Biochemist: The target is a HEPN AbiU2-like domain-containing protein from Alphaproteobacteria: MSESYPLTFNDEDLRLYEKLDAAARDLHDSMAYGAFIMKKGWKAKPWSRGSIYLQQSAFVTSMIVSYVRAFSTSFGWPKLPPAYVDAFDETEKALHERIVTQRNQLYAHTDSVSYPVKPWASEIHSDIIQFRVLELPYDDILKLAEMCRKIVHLCKVDQKAIKDRYL

The starting binder is a nanobody: QLQLVESGGGLVQAGGSLRLSCTASGSTAKMGWFRQGPGKEREFVASIWVDFGVTYYVDSVKGRFTISRDNAKNTLYLQMNSLKSEDTAVYYCAAKILVITENFQHWGKGTRVTVSS

The predicted pose of the binder on its target:
């Protein structure tokens, strides 16, 4: 009984299992980016001298994108359905929605050829200066990491329940 | 097959209290209560997530009903206080085994609650 044996899932259960695995990888990536930010101790502001704000922004962006990717739709099937967000309390749901909003703001400014965005402003320089840069307080980075751990736990519980059907 | 067995229904006067129970035969990710009044569609009442205990209620029962769960016994409860005649319905226990599925897939046979004026 010490040796493991291969399991052959039916197509539906295999697809669910793979969706759970892909989402867990995305959430682990988000946690890794957040941990790196915390390890570096970055607290730069947009007006800070040097390149630290740029580095900080890149890692915050990666953290946000990786998190939201766990919920992204693929071929009409989201990786994780809304049920996983429903398991959050109200403060966690609020952070989830802020993260989704911040990620959507990235796409509004990253591809003007495919999705042209032309703000109607009388002062072009002030609009450029007002471009939003992603920021997330350390308390929110810690909370997001806890939220990622909760969802990964739920993914593993589901994967175990699927496996138990075949044992 | 996951089985859900409700109990605790009965006749109660308006303003009274009643406690429903539902025992599940196996592990669940989420459990809830639904009800169907005479001539009405089945409606959501309350739900609870097993692992983190997050609860949801329909507005008409907030402050009056409390959903809870004994994890060791796989038993779901609905404490119903300040009952009104409009709470008269068959109450169904519902569950889902997997978080990833969107709908409750397992249902009990129901327990009748009648609130007399």
């Amino acid at each position: 009984m010490s040796e493991s044996y291969p399991l052959t899932f039916n197509d539906e259960d295999l697809r669910l299992y793979e969706k759970l695995d892909a989402a867990a990888r995305d959430l682990h990536d988000s946690m890794a980016y957040g941990a790196f930010i915390m390890k570096k101790g970055w607290k730069a502001k947009p007006w800070s001298r040097g390149s630290i704000y740029l580095q900080q922004s890149a890692f915050v962006t990666s953290m946000i994108v990786s998190y939201v990717r766990a919920f992204s739709t693929s071929f009409g099937w989201p990786k994780l359905p809304p049920a996983y967000v429903d398991a959050f309390d109200e403060t966690e749901k609020a952070l989830h929605e802020r993260i989704v909003t911040q990620r959507n703001q990235l796409y509004a400014h990253t591809d003007s050829v495919s999705y042209p965005v032309k703000p109607w402003a009388s002062e072009i320089h002030s609009d450029i200066i007002q471009f939003r840069v992603l920021e997330l307080p350390y308390d929110d980075i810690l909370k997001l990491a806890e939220m990622c751990r909760k969802i990964v736990h739920l993914c593993k519980v589901d994967q175990k329940a699927i496996k138990d059907r075949y044992l | 097959q996951l089985q859900l067995v409700e109990s605790g229904g009965g006749l109660v006067q308006a303003g009274g209290s009643l406690r429903l129970s539902c025992t599940a035969s196996g592990s669940t990710a989420k459990m809830g209560w639904f009800r169907q009044g005479p001539g009405k569609e089945r409606e959501f009442v309350a739900s609870i997530w097993v692992d983190f205990g997050v609860t949801y209620y329909v507005d008409s029962v907030k402050g009056r009903f409390t959903i809870s769960r004994d994890n060791a016994k796989n038993t779901l409860y609905l404490q119903m206080n300040s009952l009104k005649s409009e709470d008269t319905a068959v109450y169904y226990c519902a569950a889902k085994i997997l978080v990833i599925t969107e709908n409750f897939q397992h249902w009990g046979k129901g327990t009748r609650v009648t609130v007399s004026s």

Both are numbered sequentially, with no antibody scheme. Where do they meet?

Structural biologist: The structures and binding effects here are all predictions, not experimental results. The site is mostly helical, taking in target residues L16, A83, Y84, D86, A87 and K93 and a stretch from K150 to R165, with P81, F88 and D89 in loops. The binder's W49, V54 and Y56 lie around the target's D86 and A87, its D51 and F52 meet target L154, and its L98, V99 and I100 gather around target D158.

Biochemist: Each step builds on the best design so far, the parent. What does Y56V do?

Structural biologist: Predicted affinity decreases. The binder's Y56 rests against target D86 and hydrogen-bonds to its backbone and to target K93. Valine is shorter and has no hydroxyl, which may explain the loss, though the variant cannot be placed reliably on the target.

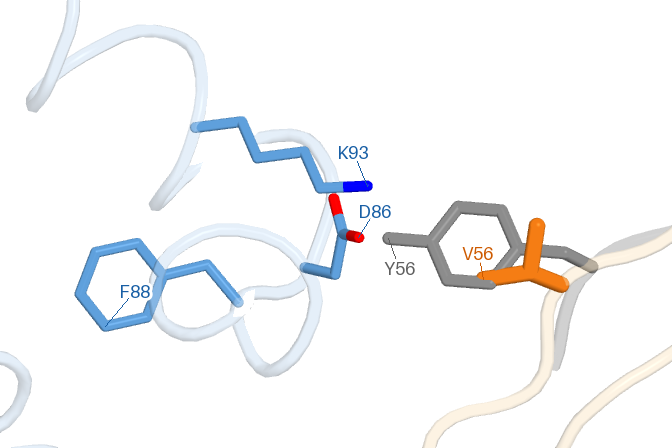
Y56V beside target D86, F88 and K93, with the old side chain gray, the new one orange and target residues blue. Dashes in these pictures mark polar contacts in a single prediction; a bond that most other predictions lack is treated as absent in the text.

Biochemist: And Y56W, at the same position?

Structural biologist: Predicted affinity is far lower, and the binding geometry is again uncertain. Tryptophan is aromatic but bulkier, and lacks tyrosine's hydroxyl, so a ring alone seems insufficient. Y56 stays.

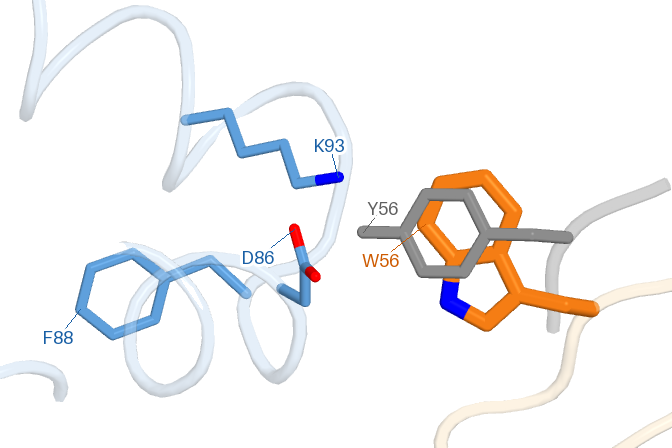
Y56W beside target D86, F88 and K93.

Biochemist: What about D51Q, V54R and L98M together?

Structural biologist: Predicted affinity increases greatly, and this becomes the parent. Q51 adds a hydrogen bond to target H153 and reaches V157. R54 trades contact with target F88 for D89 and forms a salt bridge with E90, although it sits near the like-charged K93. M98 keeps leucine's contacts with target D158 and I162 and adds A161. Elsewhere, the binder's W49 shifts its hydrogen bond from the backbone of target D86 to the side chain, which binder Y56 now bonds as well. This step alone cannot apportion the credit.

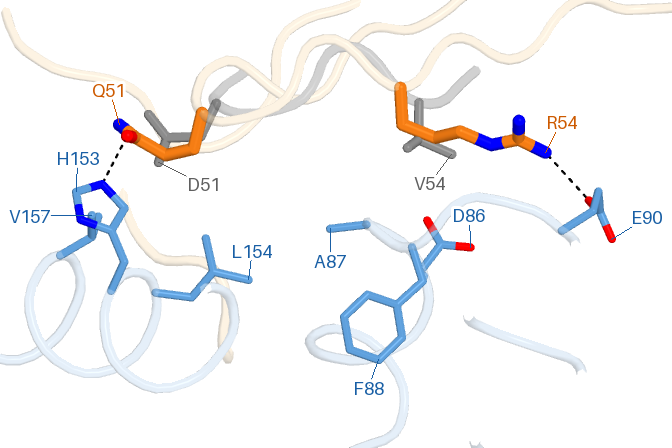
V54R and D51Q among target residues including A87, E90, H153 and V157.

Biochemist: How does K96Y fare on that parent?

Structural biologist: It is expected to hurt badly. The binder's K96 only grazes target A83, and the tyrosine variant has no dependable placement, so the contacts don't explain the loss.

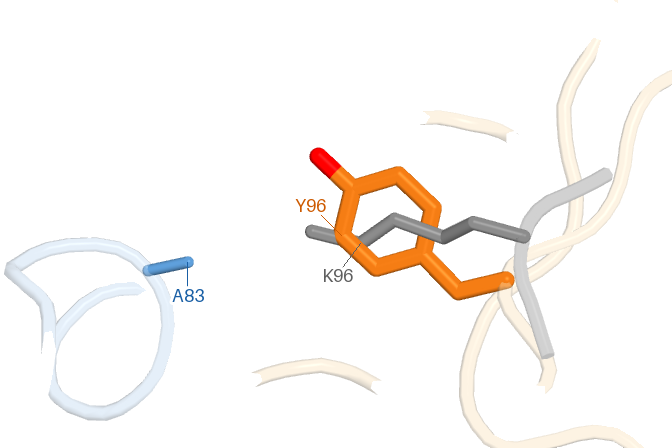
K96Y near target A83.

Biochemist: What happens with R54V?

Structural biologist: Predicted affinity is higher, and the change is carried forward. Valine gives up the salt bridge to target E90, but recovers contact with F88 and removes a positive charge near K93. A small nonpolar side chain apparently suits this spot better, suggesting that the earlier triple change gained despite its arginine.

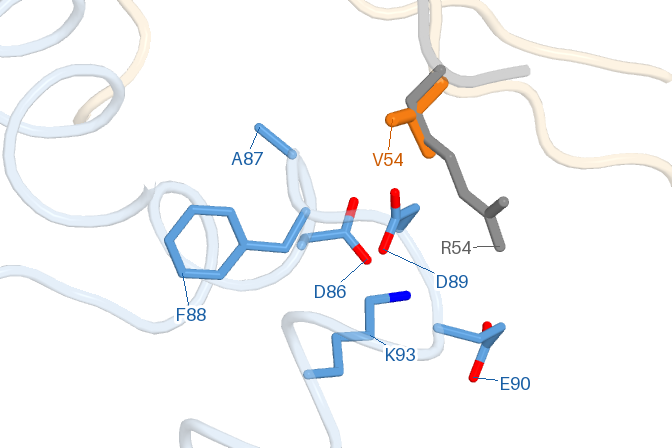
R54V with target residues including A87, F88, E90 and K93.

Biochemist: And Q51D with I100V?

Structural biologist: The pair is predicted to stabilize the complex, giving a new parent. D51 keeps the hydrogen bond to target H153 while letting go of L154 and V157. V100, one carbon smaller than isoleucine, still touches target L16, P81, Y84 and D158, and its backbone still bonds to D158. The binder's V54 also picks up target D89. These contacts don't clearly account for the gain, and neither change is tested alone.

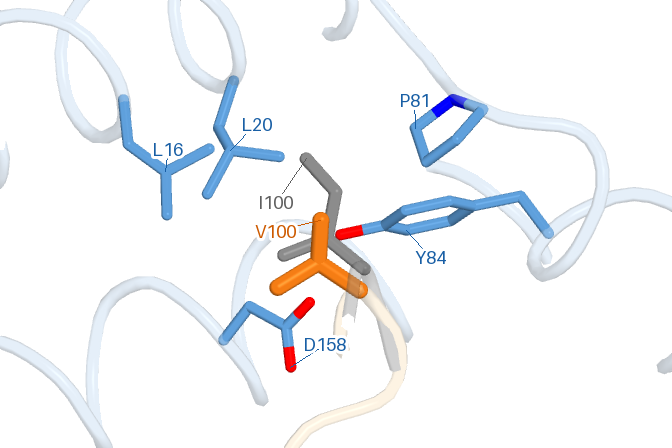
I100V among target L16, L20, P81, Y84 and D158.

Biochemist: What comes of I97F with M98V?

Structural biologist: Predicted affinity decreases sharply. In the parent, I97 only brushes target V157 and A161, while M98 lies across target D158, A161 and I162. Valine may be too short to replace methionine, or phenylalanine too bulky at 97, but there is no trustworthy structure to distinguish these ideas.

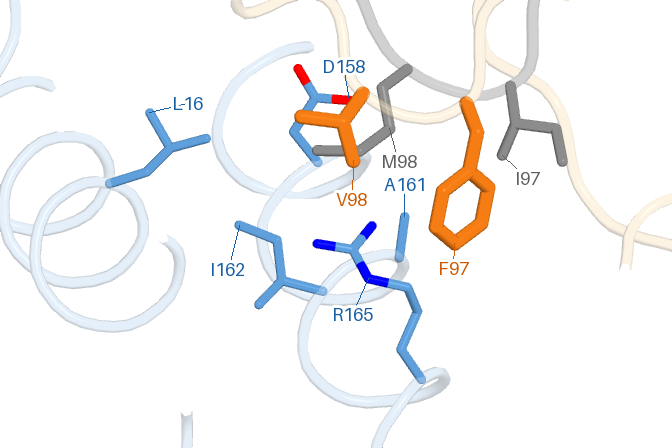
M98V and I97F near target L16, D158, A161, I162 and R165.

Biochemist: How about V99K?

Structural biologist: That is predicted to destabilize the complex severely. The binder's V99 nestles among target A83, Y84, L154 and D158, bonding to D158 through its backbone. The variant's geometry is unresolved, but a long, charged lysine probably fits this largely nonpolar patch poorly, even with an aspartate nearby.

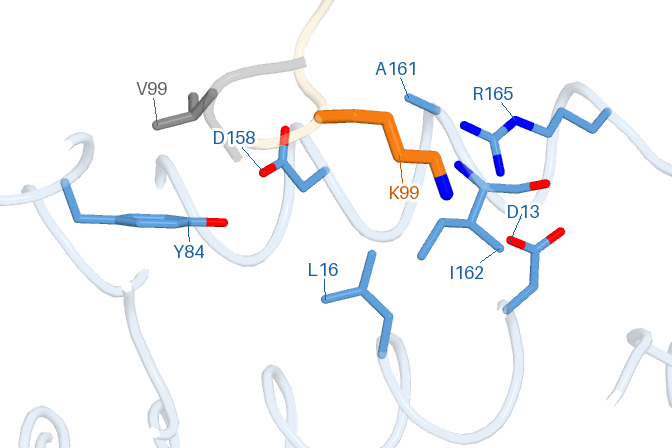
V99K, laid onto the parent's pose, near target residues including L16, Y84 and D158.

Biochemist: What does swapping one aromatic for another do in W49Y?

Structural biologist: Predicted affinity is lower. Tyrosine still lies against target D86 and A87, but lacks tryptophan's hydrogen bonds to the backbone and side chain of D86. That side chain also loses a salt bridge from binder K30 and a hydrogen bond from binder Y56. Tryptophan therefore seems to support a wider polar network.

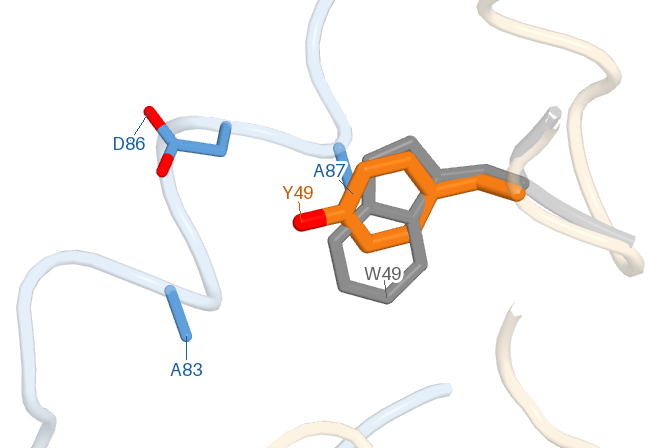
W49Y beside target A83, D86 and A87.

Biochemist: And F52L combined with V100L?

Structural biologist: Together they are expected to hurt a great deal. L52 retains phenylalanine's partners, target K150, H153 and L154. L100 keeps target L16 and its backbone bond to D158, but no longer fits against P81, Y84 or D158. The binder's K30 and W49 also lose their polar links to target D86. New contacts, from binder Y56 to target A87 and binder V99 to target V157, evidently don't compensate. Leucine's shape may suit position 100 poorly, but either change could be responsible.

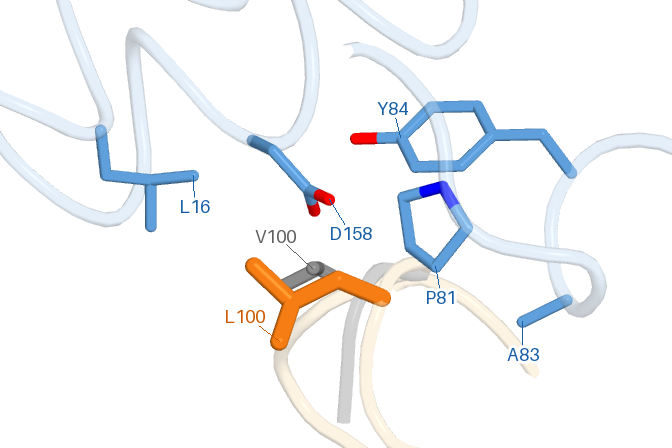
V100L among target L16, P81, A83, Y84 and D158.

Biochemist: What about F52R, I97K and V99Y in one step?

Structural biologist: Predicted affinity is much lower, and no reliable arrangement emerges. Arginine would put positive charge near target K150, lysine adds charge at the interface's edge, and tyrosine might crowd the space beside target Y84 and L154. Any of these could contribute.

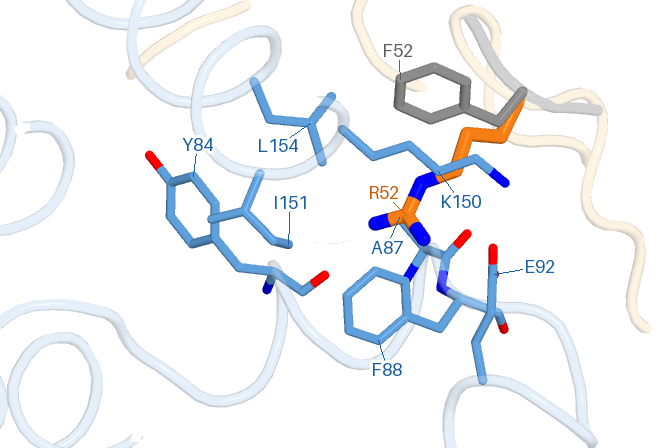
F52R, laid onto the parent's pose, near target residues including F88, K150 and L154.

Biochemist: What is the effect of F52M with I97V?

Structural biologist: A large decrease in predicted affinity. M52 still meets target K150, H153 and L154, while V97 makes no lasting contact. Once more, the binder's K30 and W49 lose their polar links to target D86. That also happens in the F52L variant, hinting that the ring helps position its neighbors, though both steps include a second change.

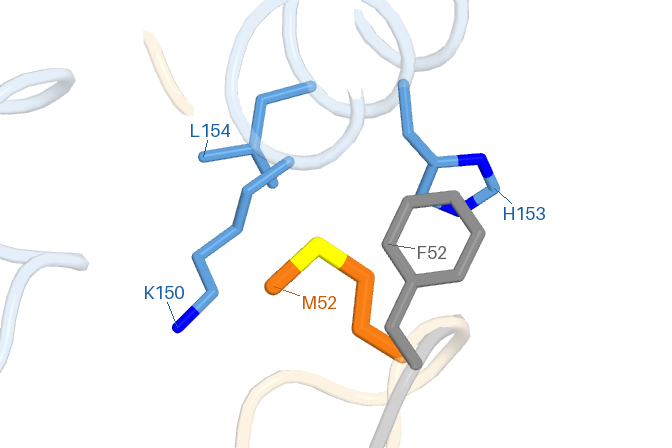
F52M beside target K150, H153 and L154, with the parent laid onto the variant's pose.

Biochemist: And F52R paired with Y56F?

Structural biologist: This is predicted to destabilize the complex strongly. F56 lacks the hydroxyl that tyrosine offers target D86 and K93, and R52 replaces a ring beside target K150 with a like charge. Both are plausible costs, but where this variant sits is unclear.

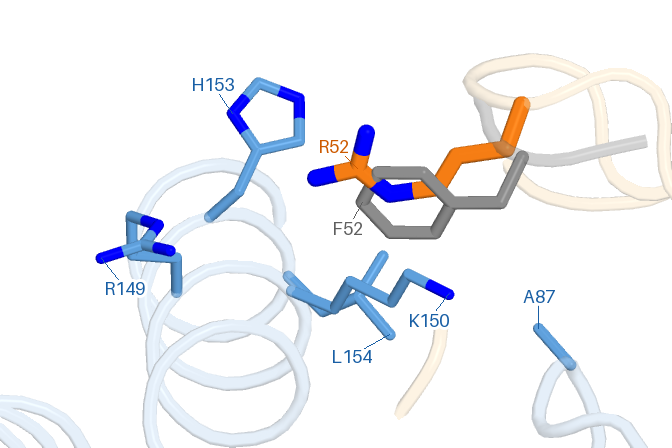
F52R near target A87, R149, K150, H153 and L154.

Biochemist: How do W49L and Y56R fare together?

Structural biologist: Predicted affinity decreases steeply. R56 forms a salt bridge with target D86, but the original hydrogen bonds from both positions disappear, and L49 touches only target A87. The binder's V54 also slips off target F88 and D89, and its V99 loses packing against target D158. A charge pair seems a poor substitute for what the two aromatics provide.

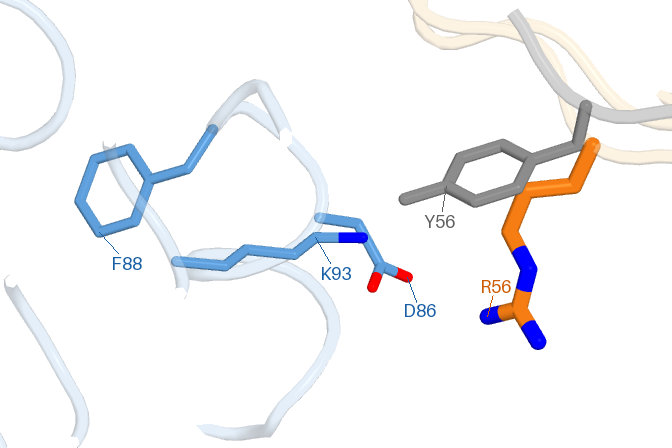
Y56R beside target D86, F88 and K93.

Biochemist: What does M98I do?

Structural biologist: It is expected to hurt greatly. Isoleucine keeps target A161 but loses D158 and I162. Elsewhere, binder V99 leaves target A83 and L154, and binder D51 loses packing against target H153, while binder W49 and F52 gain target L154 and A87, respectively. Branching close to the backbone may unsettle a fit that slender methionine allows.

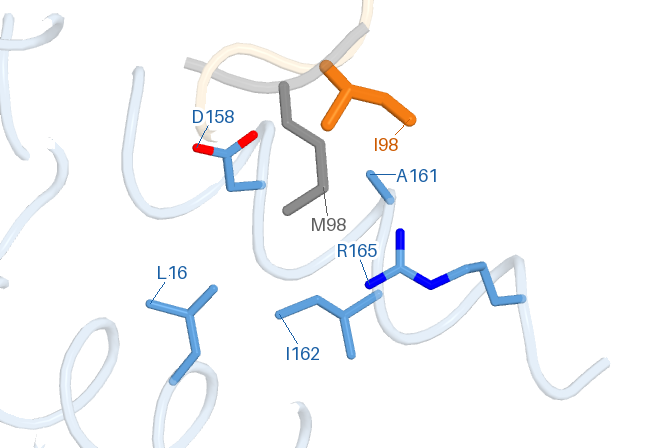
M98I near target L16, D158, A161, I162 and R165.

Biochemist: Which design ranks highest overall?

Structural biologist: The parent from the Q51D and I100V step: QLQLVESGGGLVQAGGSLRLSCTASGSTAKMGWFRQGPGKEREFVASIWVDFGVTYYVDSVKGRFTISRDNAKNTLYLQMNSLKSEDTAVYYCAAKIMVVTENFQHWGKGTRVTVSS

It differs from the start only by L98M and I100V. Its predicted affinity is far higher, and its interface is modelled with confidence.

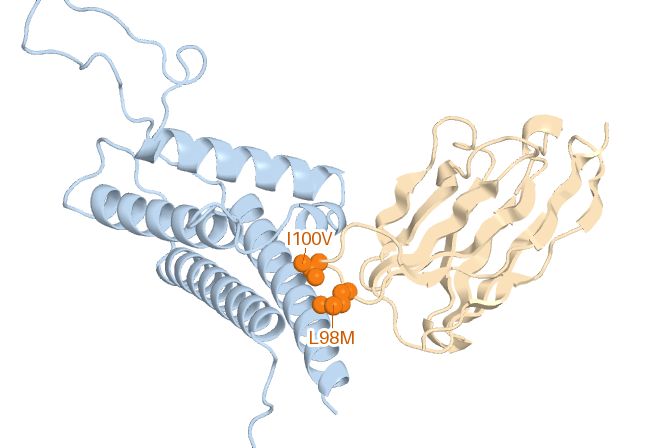
The whole final complex, with the target pale blue, the binder pale orange and the side chains changed by L98M and I100V as orange spheres.

Biochemist: So what does this target want from a binder?

Structural biologist: The predictions favor a polar network around target D86, supplied by the binder's K30, W49 and Y56, with small, nonpolar V54 alongside. Against the target's K150, H153 and L154, they favor designs with aromatic F52 and a hydrogen-bond partner for H153 at binder position 51. Around target D158, they favor flexible M98 followed by compact V99 and V100, which bond to it through their backbones while covering the nonpolar surface nearby.

They argue against replacing the binder's W49 or Y56, even with other aromatics, and against arginine at 54, tyrosine at 96, isoleucine at 98 or lysine at 99. Replacing F52 or I97, or putting leucine at 100, also looks unfavorable, though that evidence comes only from combined changes.